A tryptophan on a β-strand marked the site on the target, a DUF2945 domain-containing protein from Nocardia. Around it lay strand-borne leucines and a valine, and loops carrying a histidine and an arginine. The binder was a nanobody. All structures and outcomes described here came from computation, and none was measured.

Target sequence: MFDKLAVGDSVAWWADSHGRGVEAHDPKAVLRSGRVVSVHHHPTEPNRVVACLVECRAPAAGVYIATIRPDQGHQPTVLTRADDH

Starting nanobody: QVQLVESGGGLVQAGGSLRLSCAVSGRTRGVLATGWFRQAPGKEREFVAGINWFEDTTYVADSAKGRFTISRDNAKNSVYLQMDSLKPEDTALYYCAAAPLVSVDERRRPSGYSYWGQGTQVTVSS

In silico complex, binder last:
């Protein structure tokens, strides 16, 4: 649900090892999560989100930025809103 | 591909207690949200309580606050609804529901959940 993403939201999505979005039941699926740091819209379609940058944390990599995109099949779920505790 | 089986329903007097269980089986990989809904005759299905397994967060309907507690047991792939101080108004068919994840906007709504059990009847007599 890219339309509902806002900066500061906590989000999660399922992706394979190559970073492509997959369904939760896919054997290759790994849960990714993080906090939205920016939302990018199509230059001529202002209601169309084309990418979202998410600040993530991983044990080995530390803090990093992931890009999630509708055209890569990502289906992010908002777990908490920025204005929630 | 995911099966939910509720148990623990029955007849109980007002003020009594019941513990409902929901066993989750099948292709449970990636199922990280579970909730309880109920439906009384002539009424719409309503949210009771839910749990997010990913963040270990619980949420309870206002009508059930202080009386109902949801919990999980990862080893048994099971979710429980402890129902205390039962009232006749709690009489309903109780459904377990599950999903891979449920958004903050949908977690109290049936539309947020992908898999459903057949229900277990709870009847509270006065």
């Amino acid at each position: 649900m890219f339309d509902k993403l806002a900066v500061g939201d906590s989000v999660a999505w399922w992706a394979d090892s190559h970073g492509r979005g997959v369904e939760a039941h896919d054997p290759k699926a790994v849960l990714r999560s993080g906090r939205v740091v920016s939302v990018h819209h199509h230059p001529t379609e202002p209601n169309r989100v084309v990418a979202c940058l998410v600040e993530c944390r991983a044990p080995a990599a530390g803090v990093y930025i992931a890009t999630i995109r509708p055209d890569q099949g990502h289906q992010p779920t908002v777990l908490t809103r920025a204005d929630d505790h | 591909q995911v099966q939910l089986v509720e148990s623990g329903g029955g007849l109980v007097q007002a003020g009594g207690s019941l513990r409902l269980s929901c066993a989750v089986s099948g292709r449970t990989r990636g199922v990280l949200a579970t909730g309880w809904f109920r439906q009384a005759p002539g009424k719409e299905r309503e949210f009771v309580a839910g749990i997010n397994w990913f963040e270990d967060t619980t949420y309870v309907a206002d009508s059930a606050k202080g009386r109902f507690t949801i919990s999980r047991d990862n080893a048994k792939n099971s979710v429980y609804l402890q129902m205390d101080s039962l009232k006749p108004e709690d009489t309903a068919l109780y459904y377990c529901a599950a999903a891979p994840l449920v958004s903050v906007d949908e977690r109290r709504r049936p539309s947020g959940y992908s898999y459903w059990g057949q229900g277990t009847q709870v009847t509270v007599s006065s």

Residues are numbered sequentially along each chain, without an antibody scheme. The starting nanobody touched the target with all three binding loops, CDR1, CDR2 and CDR3. Each mutant was made from, and compared with, the best design so far, called the baseline.

## Asp105 and Gly112

Introducing glutamate in place of Asp105 and serine in place of Gly112 into CDR3 decreased the binder's predicted affinity. Asp105 had formed a salt bridge with target Arg81, while Gly112 had made no lasting contact. The mutant could not be placed reliably on the target, leaving the cause open.

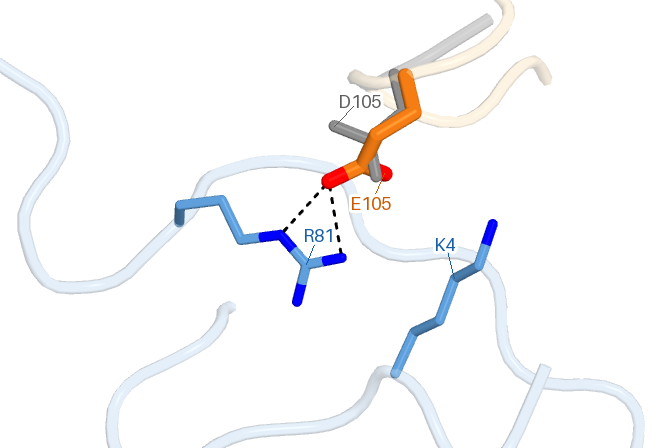
Glutamate (orange) in place of binder Asp105 (gray), with target Lys4 and Arg81 (blue). Throughout, dashed lines are the polar contacts of just the one model drawn; the description keeps to bonds found in a majority of the models.

## Arg27

With serine in place of Arg27 in CDR1, predicted affinity held steady. The arginine had only grazed target His25, and serine made no consistent contact, so that touch seemed dispensable. The baseline kept arginine.

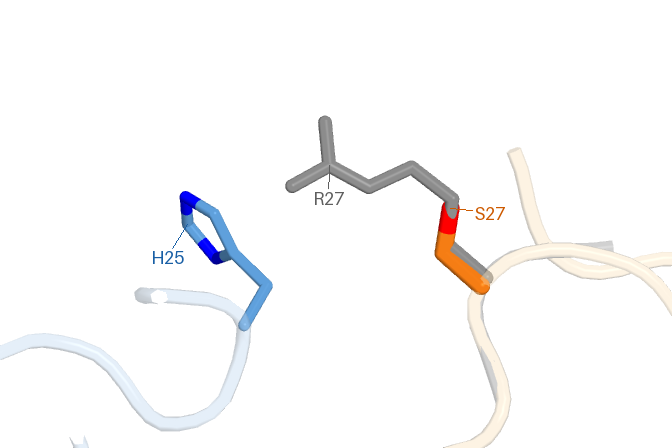
Serine in place of binder Arg27, with target His25.

## Pro100 and Ser103

Given threonine in place of Pro100 and glycine in place of Ser103, both in CDR3, the model expected diminished binding. Position 100 still rested on target Ala24, and position 103 still brushed target Thr77 and Val78. The contacts offered no explanation, though both mutations could have loosened the loop.

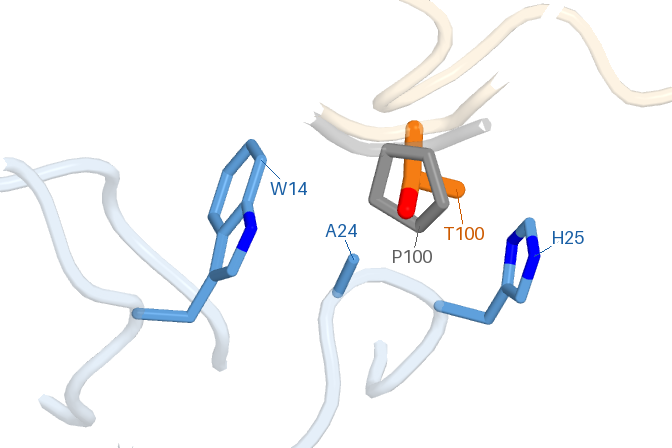
Threonine in place of binder Pro100, with target Trp14, Ala24 and His25.

## Arg107

Introducing threonine in place of Arg107 in CDR3 decreased predicted affinity. A faint contact with target Leu79 disappeared, while binder Leu32 gained packing against target Leu31. These small shifts did not clearly account for the decline.

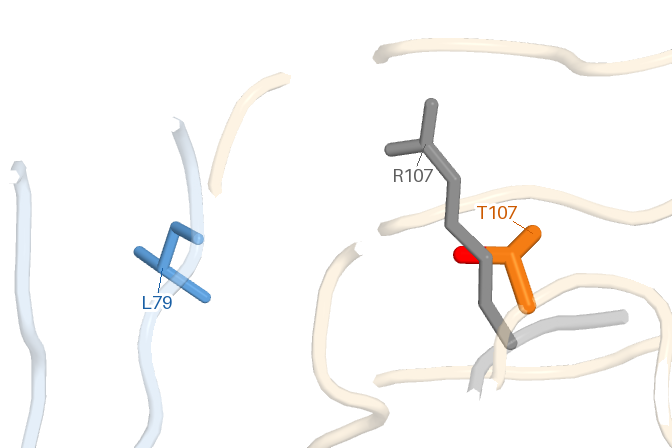
Threonine in place of binder Arg107, with target Leu79.

## Pro100

With alanine in place of Pro100, computed affinity was about the same, and the baseline stood. Proline had packed against target Ala24, which alanine scarcely reached, suggesting that neither the ring nor that packing was essential.

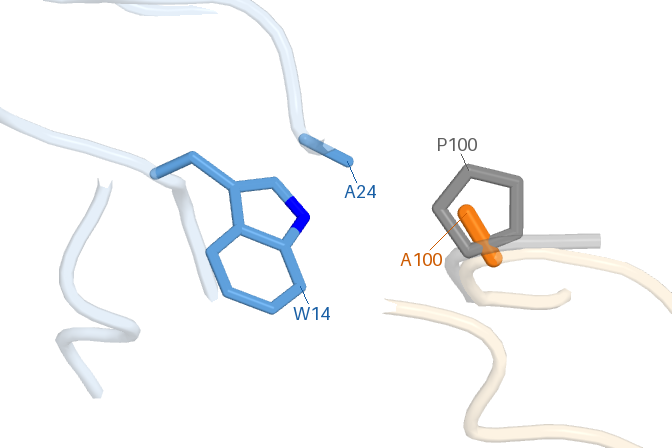
Alanine in place of binder Pro100, with target Trp14 and Ala24.

## Gly30 and Ser103

Given valine in place of Gly30 in CDR1 and threonine in place of Ser103 in CDR3, the model expected weaker binding. Gly30 had lightly touched target Trp14 and Ala24, and Ser103 had skimmed target Thr77 and Val78. No dependable complex emerged, perhaps because a branched side chain fitted poorly at one or both spots.

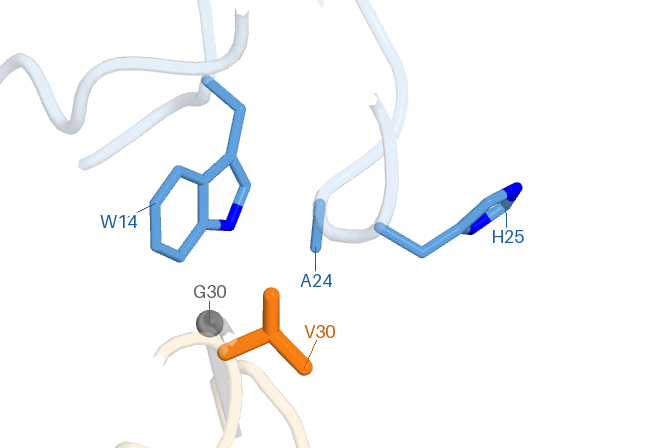
Valine in place of binder Gly30, with target Trp14, Ala24 and His25.

## Pro100 and Val104

Introducing serine in place of Pro100 and proline in place of Val104 into CDR3 decreased predicted affinity and left the pose uncertain. Pro100 had lain against target Ala24. Val104 had leaned on target Arg81 and shared a backbone hydrogen bond with target Val78. Proline lacks an amide hydrogen and restricts the backbone, so it may have disrupted that pairing.

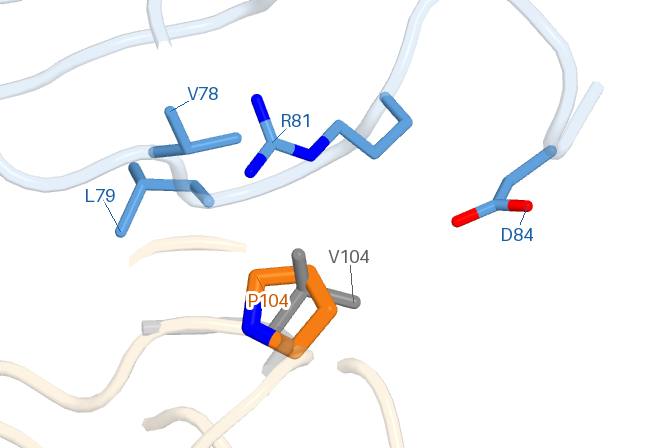
Proline in place of binder Val104, with target Val78, Leu79, Arg81 and Asp84.

## Val104

With tryptophan in place of Val104, predicted affinity fell. The backbone bond and the contact with target Arg81 survived, the tryptophan added packing on target Val78, and binder Leu32 reached target Leu31. However, binder Asp105 lost its salt bridge, and binder Arg29 lost its hydrogen bond to the backbone of target Pro27. The bulky ring may have shifted the wider interface.

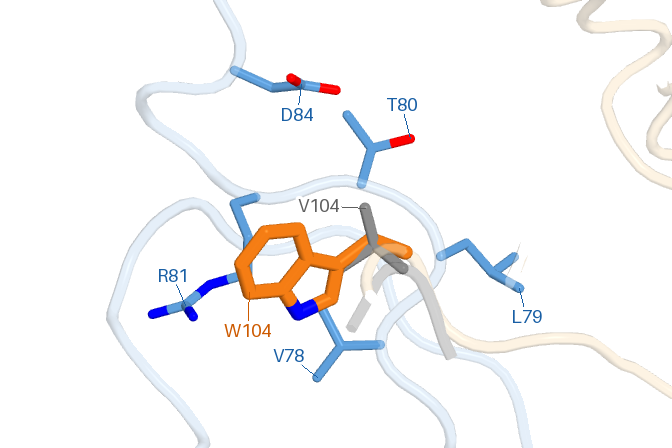
Tryptophan in place of binder Val104, with target Val78, Leu79, Thr80, Arg81 and Asp84.

## Arg29 and Val104

Given glutamate in place of Arg29 in CDR1 and arginine in place of Val104, the model expected greatly diminished binding and found no convincing pose. Arg29 had hydrogen-bonded to the target backbone at Pro27 and Ala29. Charge repulsion was plausible at either position, since glutamate would face the loop carrying target Asp26, and arginine would sit beside target Arg81.

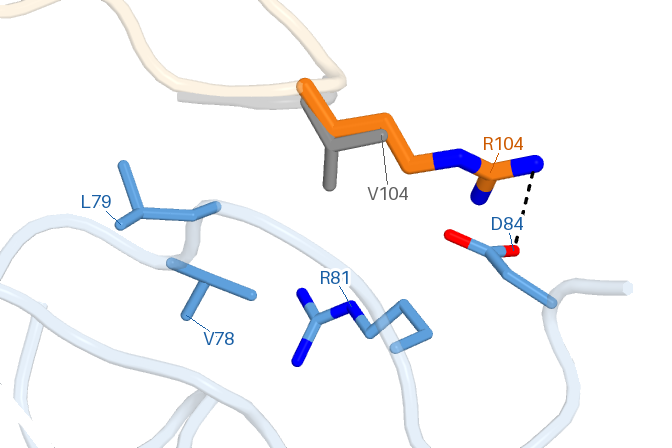
Arginine in place of binder Val104, with target Val78, Leu79, Arg81 and Asp84.

## Glu55 and Val102

Introducing glutamine in place of Glu55 in CDR2 and proline in place of Val102 in CDR3 increased predicted affinity. Glutamine packed against target Leu79 as glutamate had. Valine had grazed target Thr77, Val78 and Leu79, whereas proline grazed only Thr77, and binder Leu101 moved from target Ala12 and Thr77 onto Leu79. Removing a charge beside a leucine may have helped, as may reshaping CDR3. Both mutations entered the baseline.

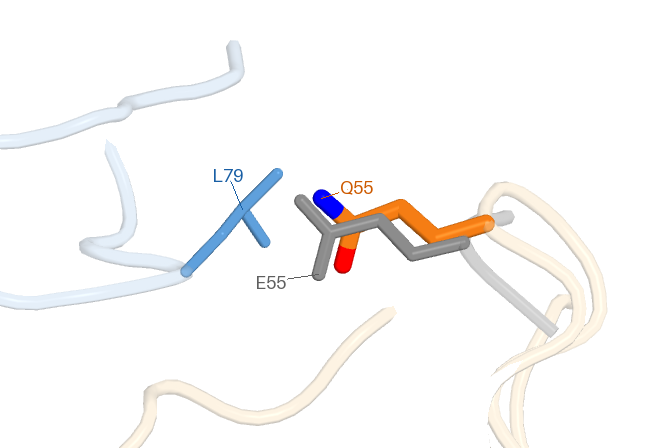
Glutamine in place of binder Glu55, with target Leu79.

## Gln55 and Asp105

With aspartate in place of Gln55 and glutamate in place of Asp105, predicted affinity fell sharply. The old residues had met target Leu79 and Arg81, respectively, and the mutant had no trustworthy pose. Returning a negative charge to the side of hydrophobic Leu79 was a possible cause.

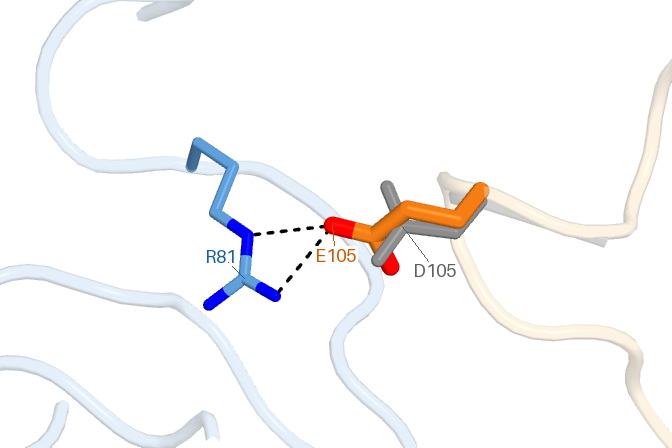
Glutamate in place of binder Asp105, with target Arg81.

## Pro102 and Ser103

Given valine back in place of Pro102 and phenylalanine in place of Ser103, the model expected much weaker binding and could not settle on a complex. Both old residues had lightly touched the target strand at Thr77. Because valine had been accommodated in the starting design, suspicion fell mainly on the large phenylalanine.

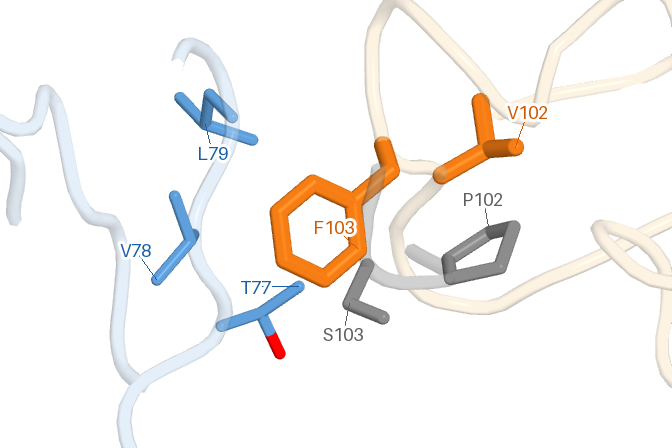
Valine and phenylalanine in place of binder Pro102 and Ser103, with target Thr77, Val78 and Leu79.

## Pro100 and Asp105

Introducing serine in place of Pro100 and glutamate in place of Asp105 left predicted affinity essentially unchanged. Serine traded packing on target Ala24 for a hydrogen bond to target Trp14, and glutamate preserved the salt bridge with target Arg81. Binder Arg29 gave up hydrogen bonds to the target backbone at Asp26 and Pro27 and settled against His25. Neither mutation was kept, but their tolerance here hinted that their earlier partners had done the harm.

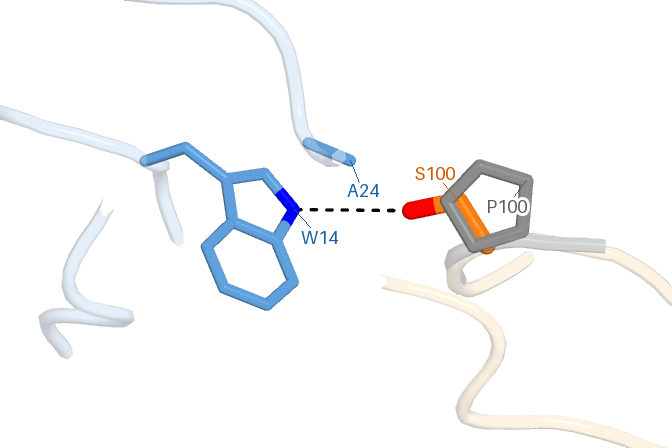
Serine in place of binder Pro100, with target Trp14 and Ala24.

## Phe54

With valine in place of Phe54 in CDR2, computed affinity dropped steeply, and no reliable pose remained. The aromatic ring had spanned target Leu31, Ser33 and Leu79. Valine, although hydrophobic too, was probably too short to cover that patch.

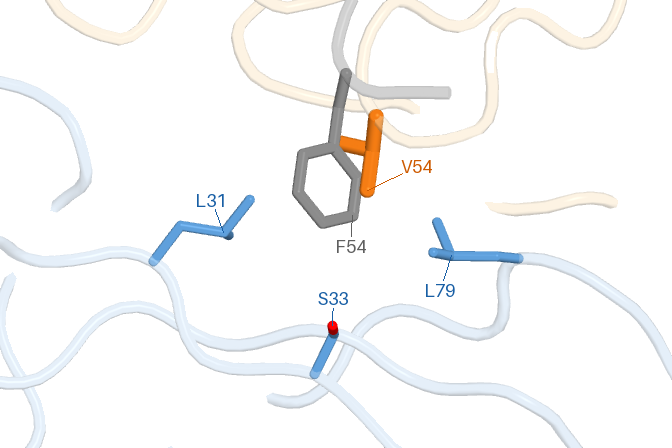
Valine in place of binder Phe54, with target Leu31, Ser33 and Leu79.

## Asp105

Given tyrosine in place of Asp105, the model expected improved binding. The salt bridge gave way to packing against target Lys4, Val78 and Arg81, while binder Arg29 again exchanged its hydrogen bonds to target Asp26 and Pro27 for contact with His25. An aromatic ring can lie along the long side chains of lysine and arginine, and that broader contact apparently outweighed the charge pair. Tyrosine joined the baseline.

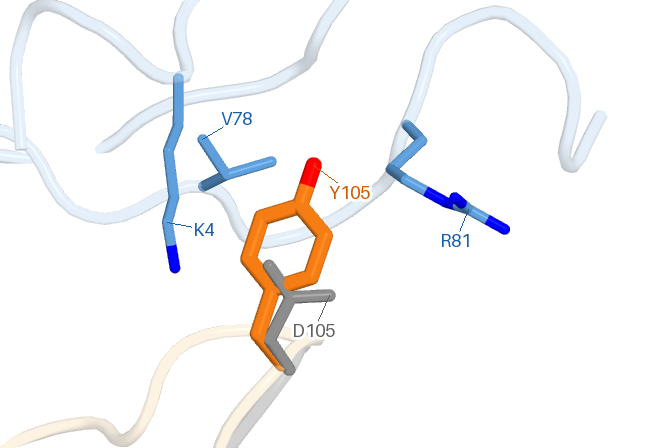
Tyrosine in place of binder Asp105, with target Lys4, Val78 and Arg81.

## Phe54 and Ser103

Introducing histidine in place of Phe54 and threonine in place of Ser103 greatly decreased predicted affinity, leaving the binder's placement unresolved. Smaller, more polar histidine probably suited target Leu31 and Leu79 poorly, though threonine beside target Thr77 and Val78 could also have contributed.

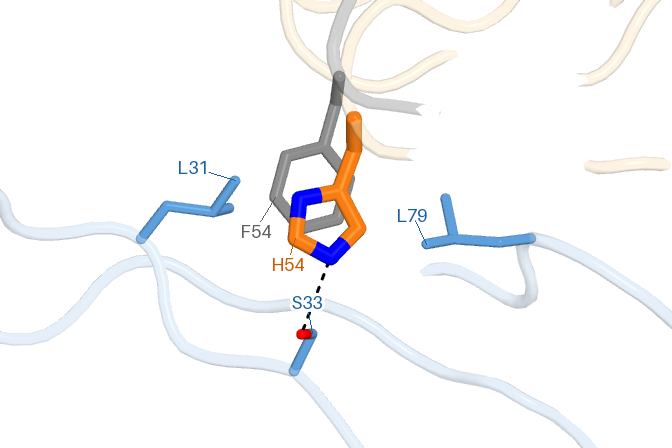
Histidine in place of binder Phe54, with target Leu31, Ser33 and Leu79.

## Leu32 and Leu101

With phenylalanine in place of Leu32 in CDR1 and glycine in place of Leu101 in CDR3, predicted affinity fell heavily, and no credible complex was found. Leu32 had rested on target Trp14, and Leu101 on target Leu79. Crowding the tryptophan, uncovering the leucine or both could have been responsible.

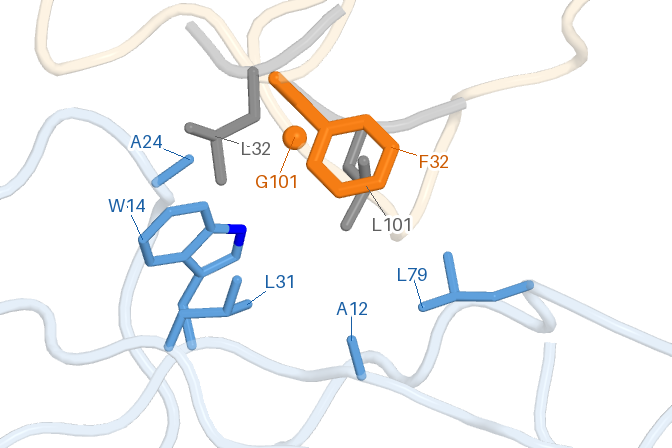
Phenylalanine and glycine in place of binder Leu32 and Leu101, laid onto the baseline's pose, with target Ala12, Trp14, Ala24, Leu31 and Leu79.

## Thr34 and Asp56

Given serine in place of Thr34 in CDR1 and asparagine in place of Asp56 in CDR2, the model expected improved binding. Neither position touched the target consistently before or after, so the contacts did not explain the gain. Both mutations were carried forward.

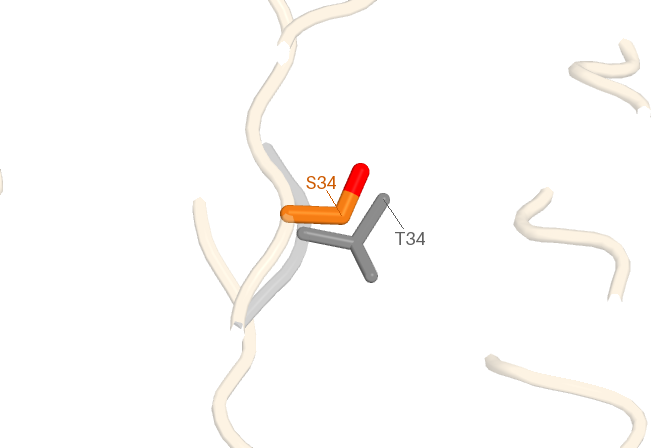
Serine in place of binder Thr34, with no target residue near enough to show.

## What the predictions favored

The best design combined Ser34, Gln55, Asn56, Pro102 and Tyr105. Its predicted binding was far better than that of the starting nanobody, although its interface was modelled with only moderate confidence.

Final nanobody: QVQLVESGGGLVQAGGSLRLSCAVSGRTRGVLASGWFRQAPGKEREFVAGINWFQNTTYVADSAKGRFTISRDNAKNSVYLQMDSLKPEDTALYYCAAAPLPSVYERRRPSGYSYWGQGTQVTVSS

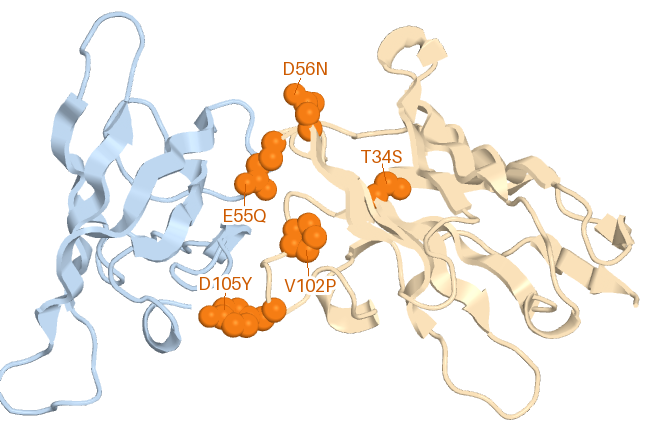
The final complex, with the target pale blue, the binder pale orange and the mutated side chains as orange spheres.

The predictions favored hydrophobic cover for the target's strands. Binder Phe54 supplied a large nonpolar ring over target Leu31, Ser33 and Leu79, binder Leu101 and neutral Gln55 also met Leu79, and binder Leu32 lay against target Trp14. In CDR3, compact Val104 paired its backbone with target Val78, and aromatic Tyr105 served better than aspartate beside target Lys4 and Arg81. Binder Arg29 rested on target His25 and Pro27, while binder positions 27 and 100 allowed some variation.

The predictions argued against shrinking binder Phe54, putting tryptophan at 104 or replacing Arg107 with threonine. Less firmly, because the evidence came from paired mutations, they also disfavored proline or arginine at 104, an acid at 29 or 55, more bulk at 30 or 32, glycine at 101, and every replacement tried for Ser103.